A serine on a short loop between two strands stood out at this site on prefoldin subunit alpha from the Asgard group. The rest of the site comprised those strands and neighbouring helices, which presented arginines beside leucines and tyrosines. The binder was a 63-residue helical miniprotein. All structures were modelled, and every statement about binding was a prediction drawn from a computed interface, not a measurement.

Target sequence: MSQQDKQEQLQQLYVQQQMAESNANALQERIELLQAYMQDYRSGLEVLKKIEDKDAGEDMLMNIGGNIFVRARLLDAETVIREVGSGVRIEQDAQEAKASVEDSLSQLQERSGSLSAQYEQLVTQAQALNAQIRQMVAQMQQLGE

Starting binder sequence: SSEELQAKAEREISEKLAAKAPTMTPAEYREAALKIESFLMEPLLSDDPFTEEDARRFLAIVD

Co-folded model of the target and the binder:
Amino acid sequence: MSQQDKQEQLQQLYVQQQMAESNANALQERIELLQAYMQDYRSGLEVLKKIEDKDAGEDMLMNIGGNIFVRARLLDAETVIREVGSGVRIEQDAQEAKASVEDSLSQLQERSGSLSAQYEQLVTQAQALNAQIRQMVAQMQQLGE
Amino acid sequence: SSEELQAKAEREISEKLAAKAPTMTPAEYREAALKIESFLMEPLLSDDPFTEEDARRFLAIVD
Repeated sequence: MSQQDKQEQLQQLYVQQQMAESNANALQERIELLQAYMQDYRSGLEVLKKIEDKDAGEDMLMNIGGNIFVRARLLDAETVIREVGSGVRIEQDAQEAKASVEDSLSQLQERSGSLSAQYEQLVTQAQALNAQIRQMVAQMQQLGE
Repeated sequence: SSEELQAKAEREISEKLAAKAPTMTPAEYREAALKIESFLMEPLLSDDPFTEEDARRFLAIVD
């Protein structure tokens, strides 16, 4: 392999490493967004599960975040009000809402898992490319002296 | 950006729905609301950014 061929290969490896790192960063941001949505959905699902065992007028503890719980009295155990986006709200059977949250959470989990696998592959690829670049540079320094 | 476009479309559809709500049956309102939700979930589940075409399709839910 000529010296010029080695320099061309090295340039190609640098480009591939940059692309892998850039794509990994974009995936990480996407994964973080999905995980925030999943955390919110899990919190809602936990409350919906507690409502399943309640009647209207029953007391319950509601987790409002920050390790703070409030005493609440359930006004309606059969329906909930669900915000579907942009301030738009619907009244829905609690069981129907639970099924919707479970389905959304399942899809988010599957998507997050797929992206996490791609992220790990890109990180591994970037590390392998870095090692190849370092080895090639060392060889060129020994041979081209 | 895709994020700014989606945020604008969300504000616009909220205004369109509020304006149309008095002439809608409860069933029509619920159907529109569920379509809005499904549409907003789609960008979270795909690799594709929210485009101008997506915004037009989104706003058409409430015509």

In the starting model, Ser14 and Leu17 of the binder's first helix met target Ser86 and Val88. Along the second helix, binder Arg30 and Glu37 formed salt bridges with target Glu96 and Arg82, and binder Leu44 and Leu45 lay against the target's helices. In the following loop, binder Asp47 paired with target Arg111. Each design was built on the best so far, called the reference, and compared with it.

The first design carried E10D+A33S+E37W, and the predicted verdict was a loss. No reliable pose emerged, so the new contacts were unknown. Binder Glu10 and Ala33 had only brushed the target, whereas Glu37 had paired with target Arg82 and rested on Val84. Tryptophan could not supply that negative charge, a plausible but unisolated cause.

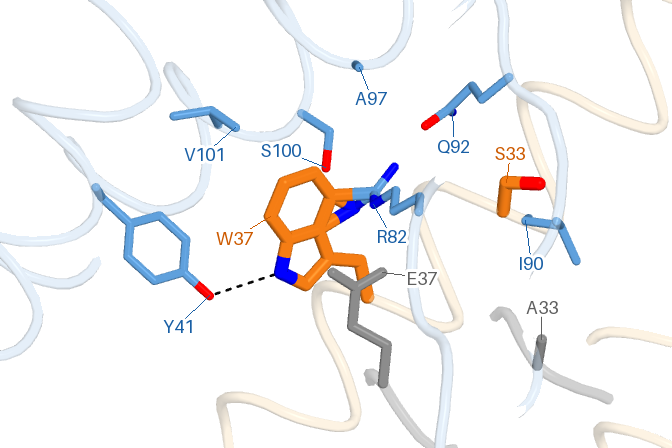
E37W and A33S near target Tyr41, Arg82 and Ile90, with old side chains in gray, new ones in orange and target residues in blue. In every panel, a dashed line is a polar contact in that particular model; the text goes by what most predictions agree on, which may be fewer bonds.

With L5I+P43A in place, the binder was predicted to outbind the reference by a wide margin. Position 5, in the first helix, made no lasting contact as either residue, and Ala43, in the second, gave up the proline's backbone hydrogen bond to target Arg30. Elsewhere, binder Leu34 left target Ile90, while binder Glu10 settled against target Ser86 and hydrogen-bonded to it, including to its backbone. Removing a proline may have relaxed the helix and reseated the binder, although the changes were not tested separately. Both were carried forward in the new reference.

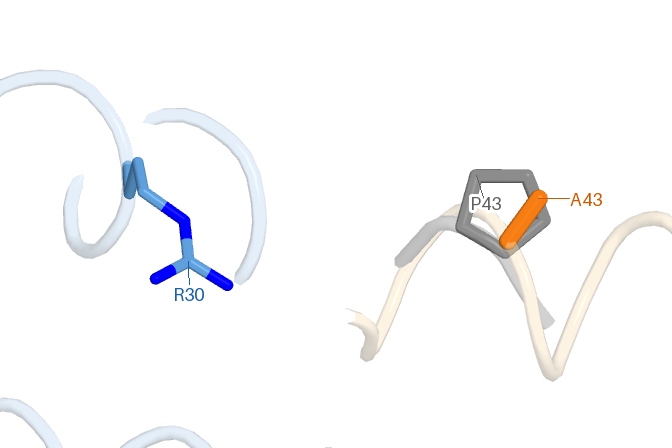
P43A beside target Arg30.

The E10M+L40F variant was predicted to bind much worse. Methionine touched target Gly85 but could not reproduce the hydrogen bonds of binder Glu10 to Ser86. In the second helix, Leu40 had covered target Gly85, and the bulkier phenylalanine lay against target Tyr37 instead. Hydrophobic contact apparently made a poor substitute for the original fit around the loop.

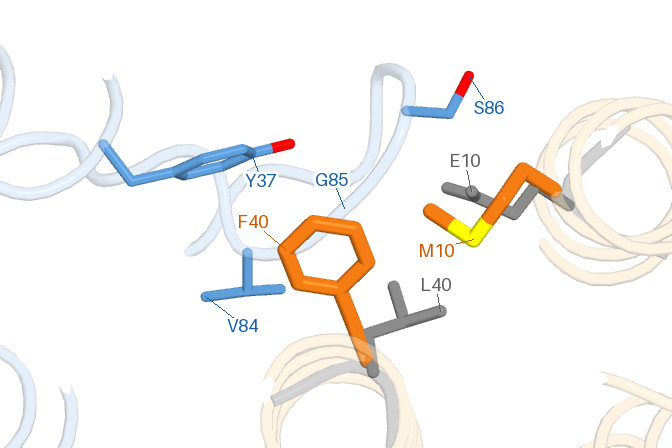
E10M and L40F with target Tyr37, Gly85 and Ser86.

The modelled affinity of L40R+L44F+D47E was lower than that of the reference. Binder Arg40 stayed on target Gly85 and hydrogen-bonded to Ser86, and Phe44 kept the leucine's contacts with target Leu33, Leu34 and Tyr37 while adding Leu108 and a backbone bond to Arg30. However, binder Asp47 had bridged target Arg30 and Arg111, and the longer glutamate exchanged Arg30 for a hydrogen bond to Gln118. That loss, and a looser hold of binder Glu10 on Ser86, may have outweighed the additions.

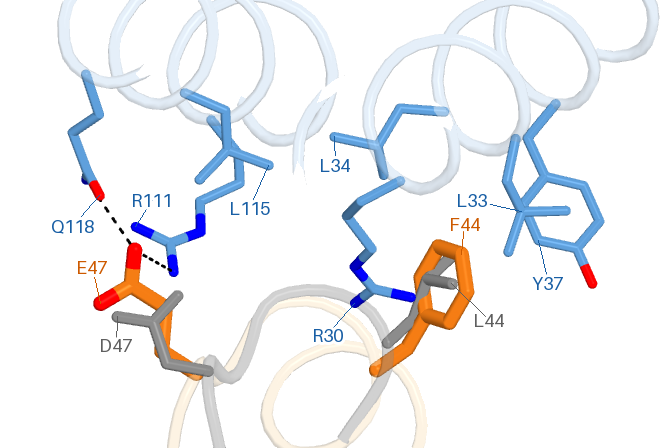
L44F and D47E among target Arg30, Leu34, Tyr37, Arg111 and Gln118.

The I13V+I36T+D47E variant was expected to lose much of its affinity. Binder Ile13 and Ile36 had skirted the target's Ser86 loop; valine lost touch, and threonine only grazed target Val84. Binder Glu47 again engaged target Arg111 and Gln118 without Arg30, suggesting that the correct charge also needed the correct reach. Binder Glu10 also lost its bond to the target's Ser86 backbone.

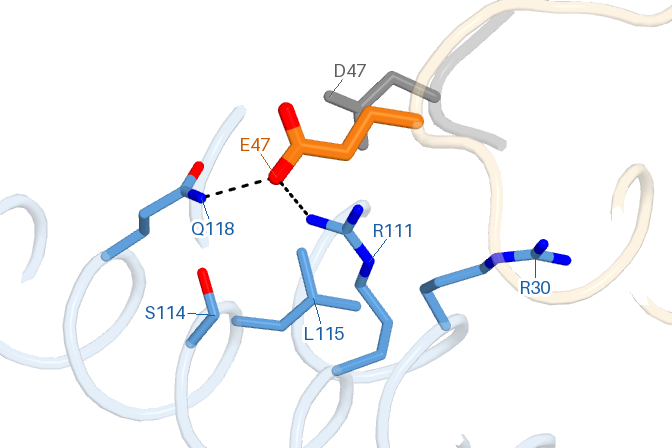
D47E with target Arg30, Arg111 and Gln118.

Relative to the reference, E37Q+L44Y greatly weakened the predicted association. Binder Gln37 remained on target Val84, but its link to Arg82 was reduced from a salt bridge to a neutral hydrogen bond. Binder Tyr44 gained target Leu108 and lost Leu33, bringing a hydroxyl to a largely hydrophobic patch. Either change could have been costly.

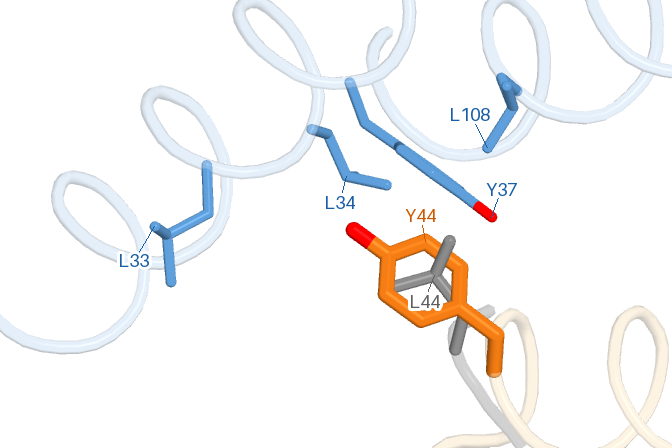
L44Y among target Leu33, Leu34, Tyr37 and Leu108.

For R30E+I36M+E37K, the computed verdict was a heavy loss. The complex could not be modelled with confidence. Besides replacing the lightly engaged Ile36, this design reversed the binder charges that had paired with target Glu96 and Arg82, so repulsion was a likely explanation.

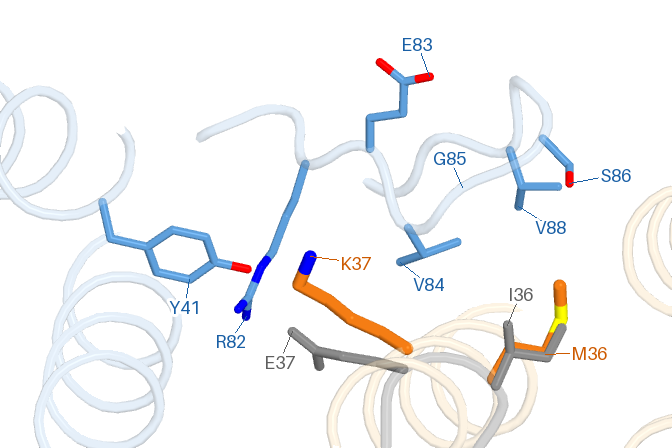
E37K and I36M near target Arg82, Val84 and Ser86.

With R30L+E37W in place, the binder appeared in the model to fall far short of the reference. Again there was no dependable pose. Hydrophobic side chains could form neither the salt bridge to target Glu96 nor that to Arg82, which suggested that removing these charges was damaging even without reversal.

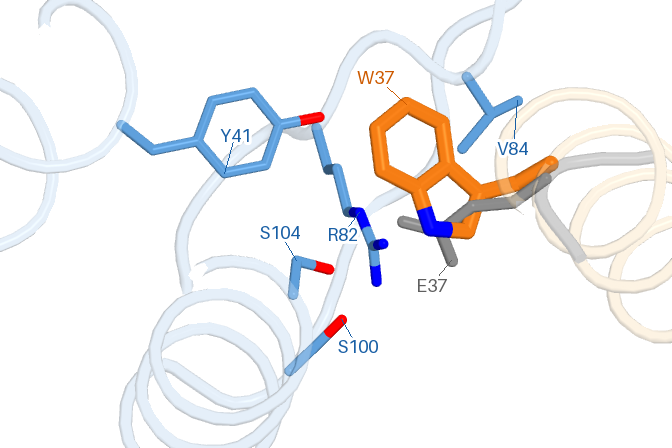
E37W near target Tyr41, Arg82 and Val84.

The I13E+I36V variant was predicted to bind less well. Binder Glu13 found no stable partner, and Val36 moved from the fringe of the target loop onto Val84. The pose shifted: binder Glu3 reached target Leu33, and Glu10 abandoned Ser86 for target Tyr37 and Gly85. The isoleucines may have helped position the binder despite their slight contact.

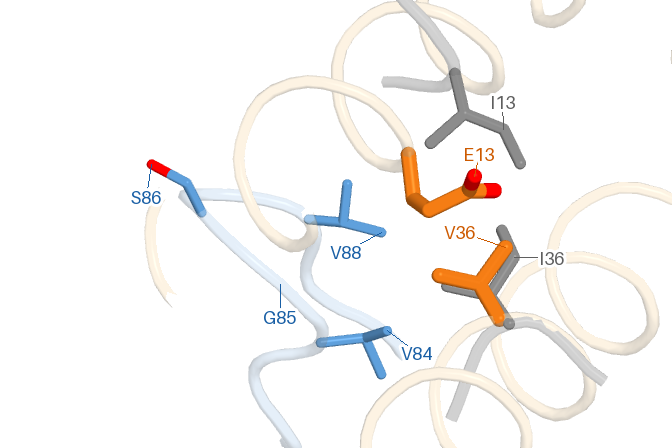
I36V and I13E near target Val84, Gly85, Ser86 and Val88.

The computed affinity of A33M+S46W was far below that of the reference. In the second helix, Met33 pressed on target Val84 and Ile90, which alanine had only approached. In the binder's loop, Trp46 lay against target Arg111 but lacked the serine's backbone hydrogen bond to target Arg30. Binder Glu10 lost a hydrogen bond to target Ser86 and Leu40 left Gly85, so the added bulk may have displaced better contacts.

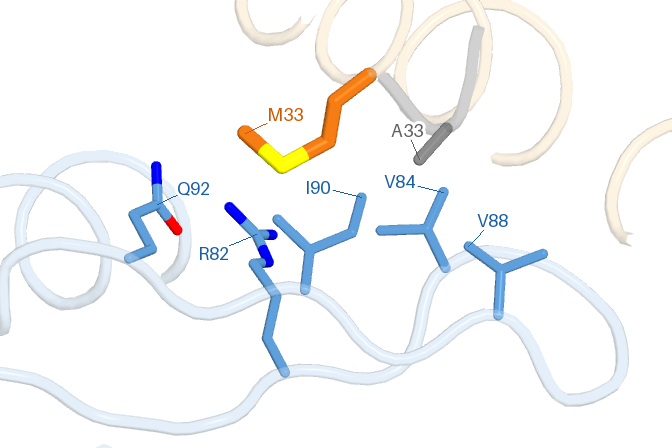
A33M with target Val84, Val88 and Ile90.

A large loss of affinity was predicted for E10Y+F58T. Binder Tyr10 kept none of the glutamate's contacts with target Ser86. In the third helix, Thr58 did not reach that serine, which phenylalanine had brushed. With binder Leu40 also off target Gly85, weaker engagement of the loop was the likely cause.

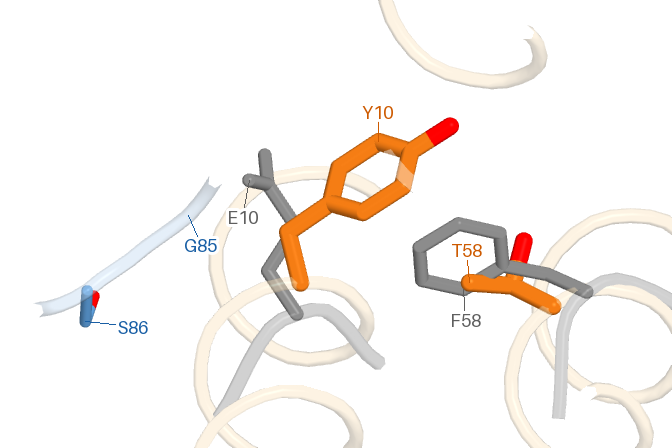
E10Y and F58T near target Gly85 and Ser86.

Compared with the reference, R30K+F58L weakened the modelled association. Binder Lys30 preserved the salt bridge to target Glu96 and also touched Ile90. Leu58 lost the faint contact with target Ser86, and binder Glu10 lost its packing and backbone bond there. Since the charge pair survived, the loop seemed the likelier source of the loss.

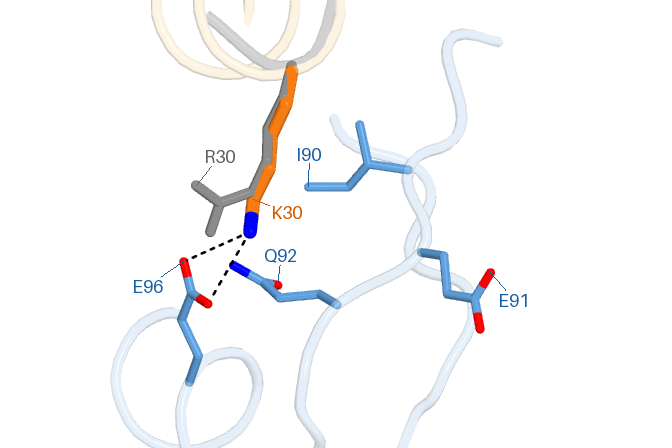
R30K with target Ile90 and Glu96.

For S14N+R30K+F58Y, the predicted verdict was a gain. Binder Asn14 retained the serine's hydrogen bond to the backbone of target Ser86, and Lys30 retained the pairing with Glu96. Tyr58 kept an aromatic ring and added a hydroxyl, turning a glancing contact with Ser86 into a hydrogen bond. That bond was a plausible source of the gain, though it was not isolated. All three changes entered the new reference.

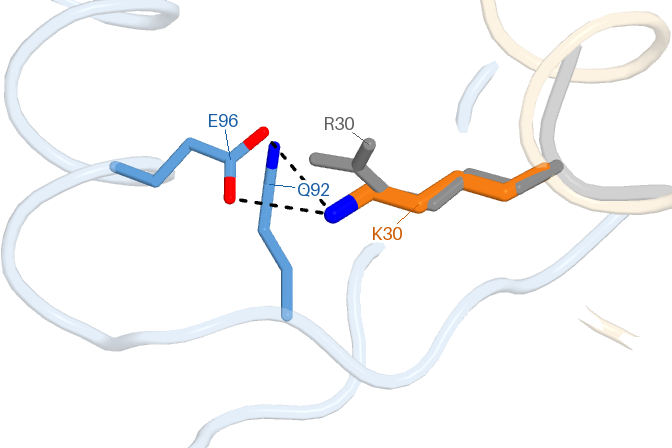
R30K with target Gln92 and Glu96.

With L40M+L45M+D47E in place, the binder was predicted to underperform the reference. Binder Met40 left target Gly85 and only skimmed Ser86. Met45 kept the leucine's packing on target Gln107, Leu108 and Arg111 but lost its backbone bond to target Arg30. Binder Glu47 once more paired with Arg111 alone, so the target's Arg30 was less well satisfied, probably at some cost.

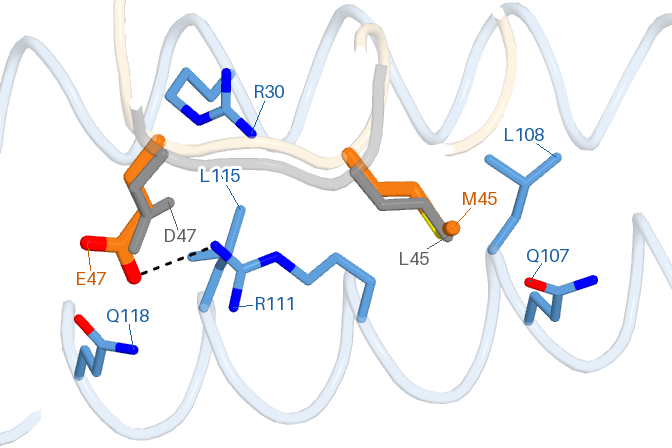
L45M and D47E with target Arg30, Gln107, Leu108 and Arg111.

The E10S+A33I variant bound far worse in the prediction. Binder Ser10 seemed too short to replace the glutamate's hydrogen bonds to target Ser86. Ile33, like methionine earlier, packed against target Val84 and Ile90, while binder Leu40 and Tyr58 lost their contacts with the loop. Extra packing on the strands again failed to compensate.

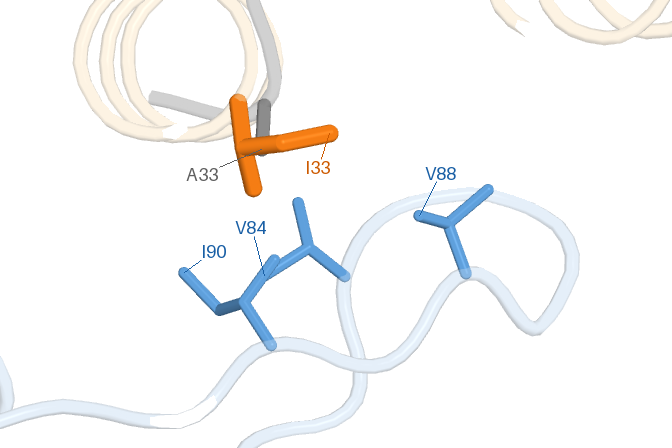
A33I with target Val84, Val88 and Ile90.

The predicted affinity of E10K+L45M+D47N was much lower than that of the reference. Binder Lys10 touched target Ser86 without hydrogen bonding, and Met45 again packed normally but lacked the backbone bond to target Arg30. Neutral Asn47 formed no salt bridge and only grazed the target's arginines. The binder's carboxylates appeared to matter in both regions.

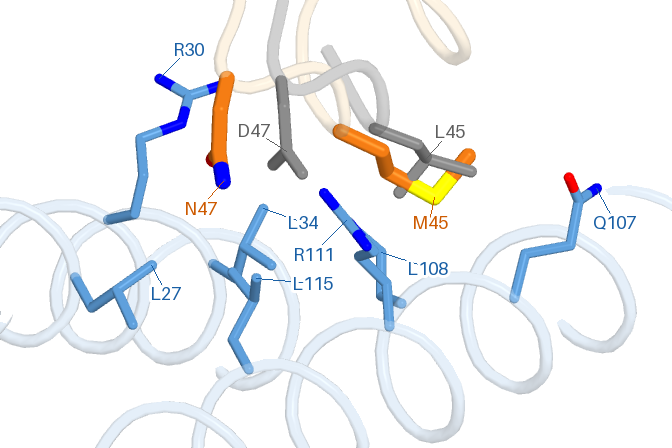
L45M and D47N among target Arg30, Leu108, Arg111 and Leu115.

The L44I+S46D+Y58M variant was expected to lose affinity heavily. Binder Ile44 and Asp46 preserved their backbone bonds to target Arg30, but isoleucine, branched closer to the backbone than leucine, kept only Tyr37 and lost target Leu33 and Leu34. Met58 could not replace the tyrosine's hydrogen bond to target Ser86, and binder Glu10 and Leu40 also loosened from the loop. Both losses probably contributed.

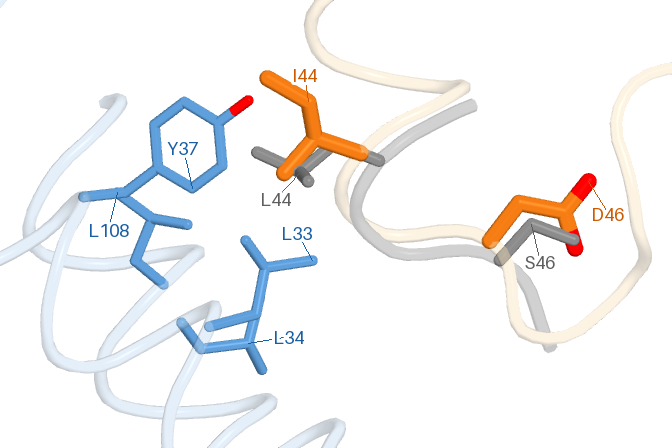
L44I and S46D near target Leu33, Leu34, Tyr37 and Leu108.

Relative to the reference, E10N+I36Y sharply weakened the computed association. Binder Asn10, although polar, made no lasting contact with target Ser86. Tyr36 packed on target Gly85 and Val88, which isoleucine had merely brushed, while binder Leu40 lost Gly85 and Tyr58 lost its bond to Ser86. The large ring may have crowded its neighbours.

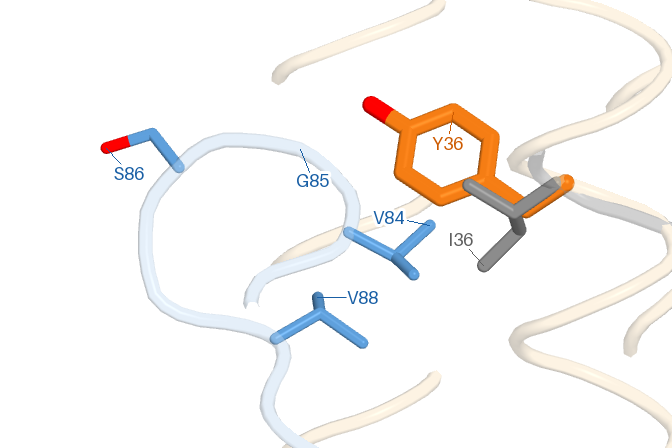
I36Y with target Val84, Gly85, Ser86 and Val88.

For K30E+D47S, the predicted verdict was a large loss. Binder Glu30 rested on target Ile90 but could not pair with the like-charged Glu96. Binder Ser47 offered a hydrogen bond to target Arg111 in place of salt bridges to Arg30 and Arg111. Lost charge complementarity was the likely reason, together with looser contacts of binder Glu10 and Leu40 at the loop.

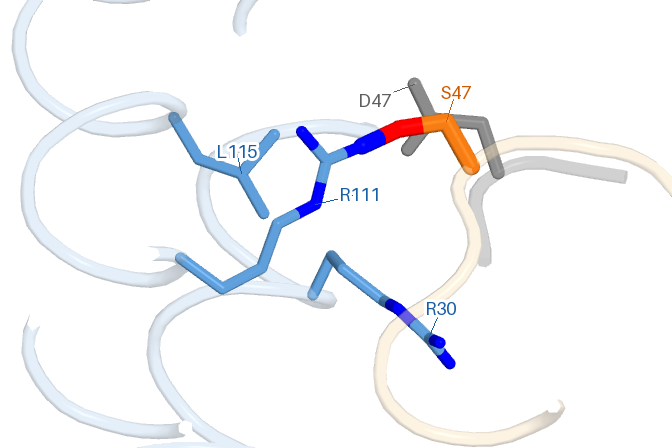
D47S with target Arg30, Arg111 and Leu115.

The best design overall therefore carried L5I+S14N+R30K+P43A+F58Y. Its interface was modelled with confidence, and it was predicted to bind far better than the starting design.

Final binder sequence: SSEEIQAKAEREINEKLAAKAPTMTPAEYKEAALKIESFLMEALLSDDPFTEEDARRYLAIVD

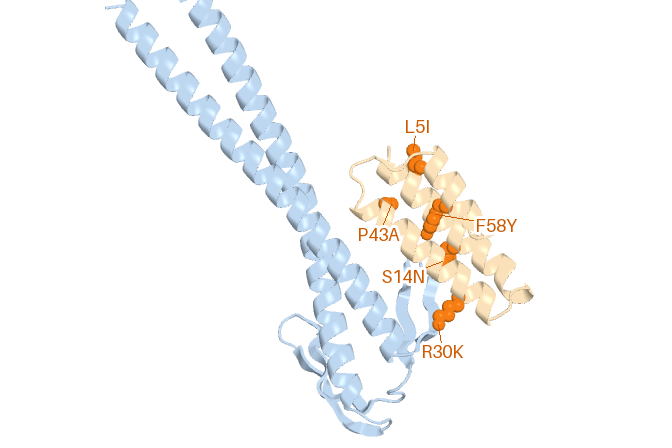
The final complex, with the target in pale blue, the binder in pale orange and side chains that differed from the start as orange spheres.

Because changes were always combined, the preferences at single positions remained inferences. The predictions favoured a binder that surrounded target Ser86 with hydrogen-bonding groups from Glu10, Asn14 and Tyr58, with Leu40 over target Gly85 and Leu17 on Val88. They also favoured matched charges: lysine or arginine at binder position 30 for target Glu96, glutamate at 37 for Arg82, and the short aspartate at 47 for Arg30 and Arg111 together. Against the target's helices, they favoured Leu44 and Leu45, supported by Met41, with the binder backbone at 44 to 46 bonded to target Arg30. Alanine at 43, introduced together with Ile5, was preferred to proline.

The predictions disfavoured designs that removed or reversed those charges, replaced Glu10 once it was engaged, enlarged Ala33, or altered Ile13, Ile36 or the leucines at 40, 44 and 45. Additional packing on the target's strands repeatedly coincided with lost contacts at the Ser86 loop and with weaker predicted binding.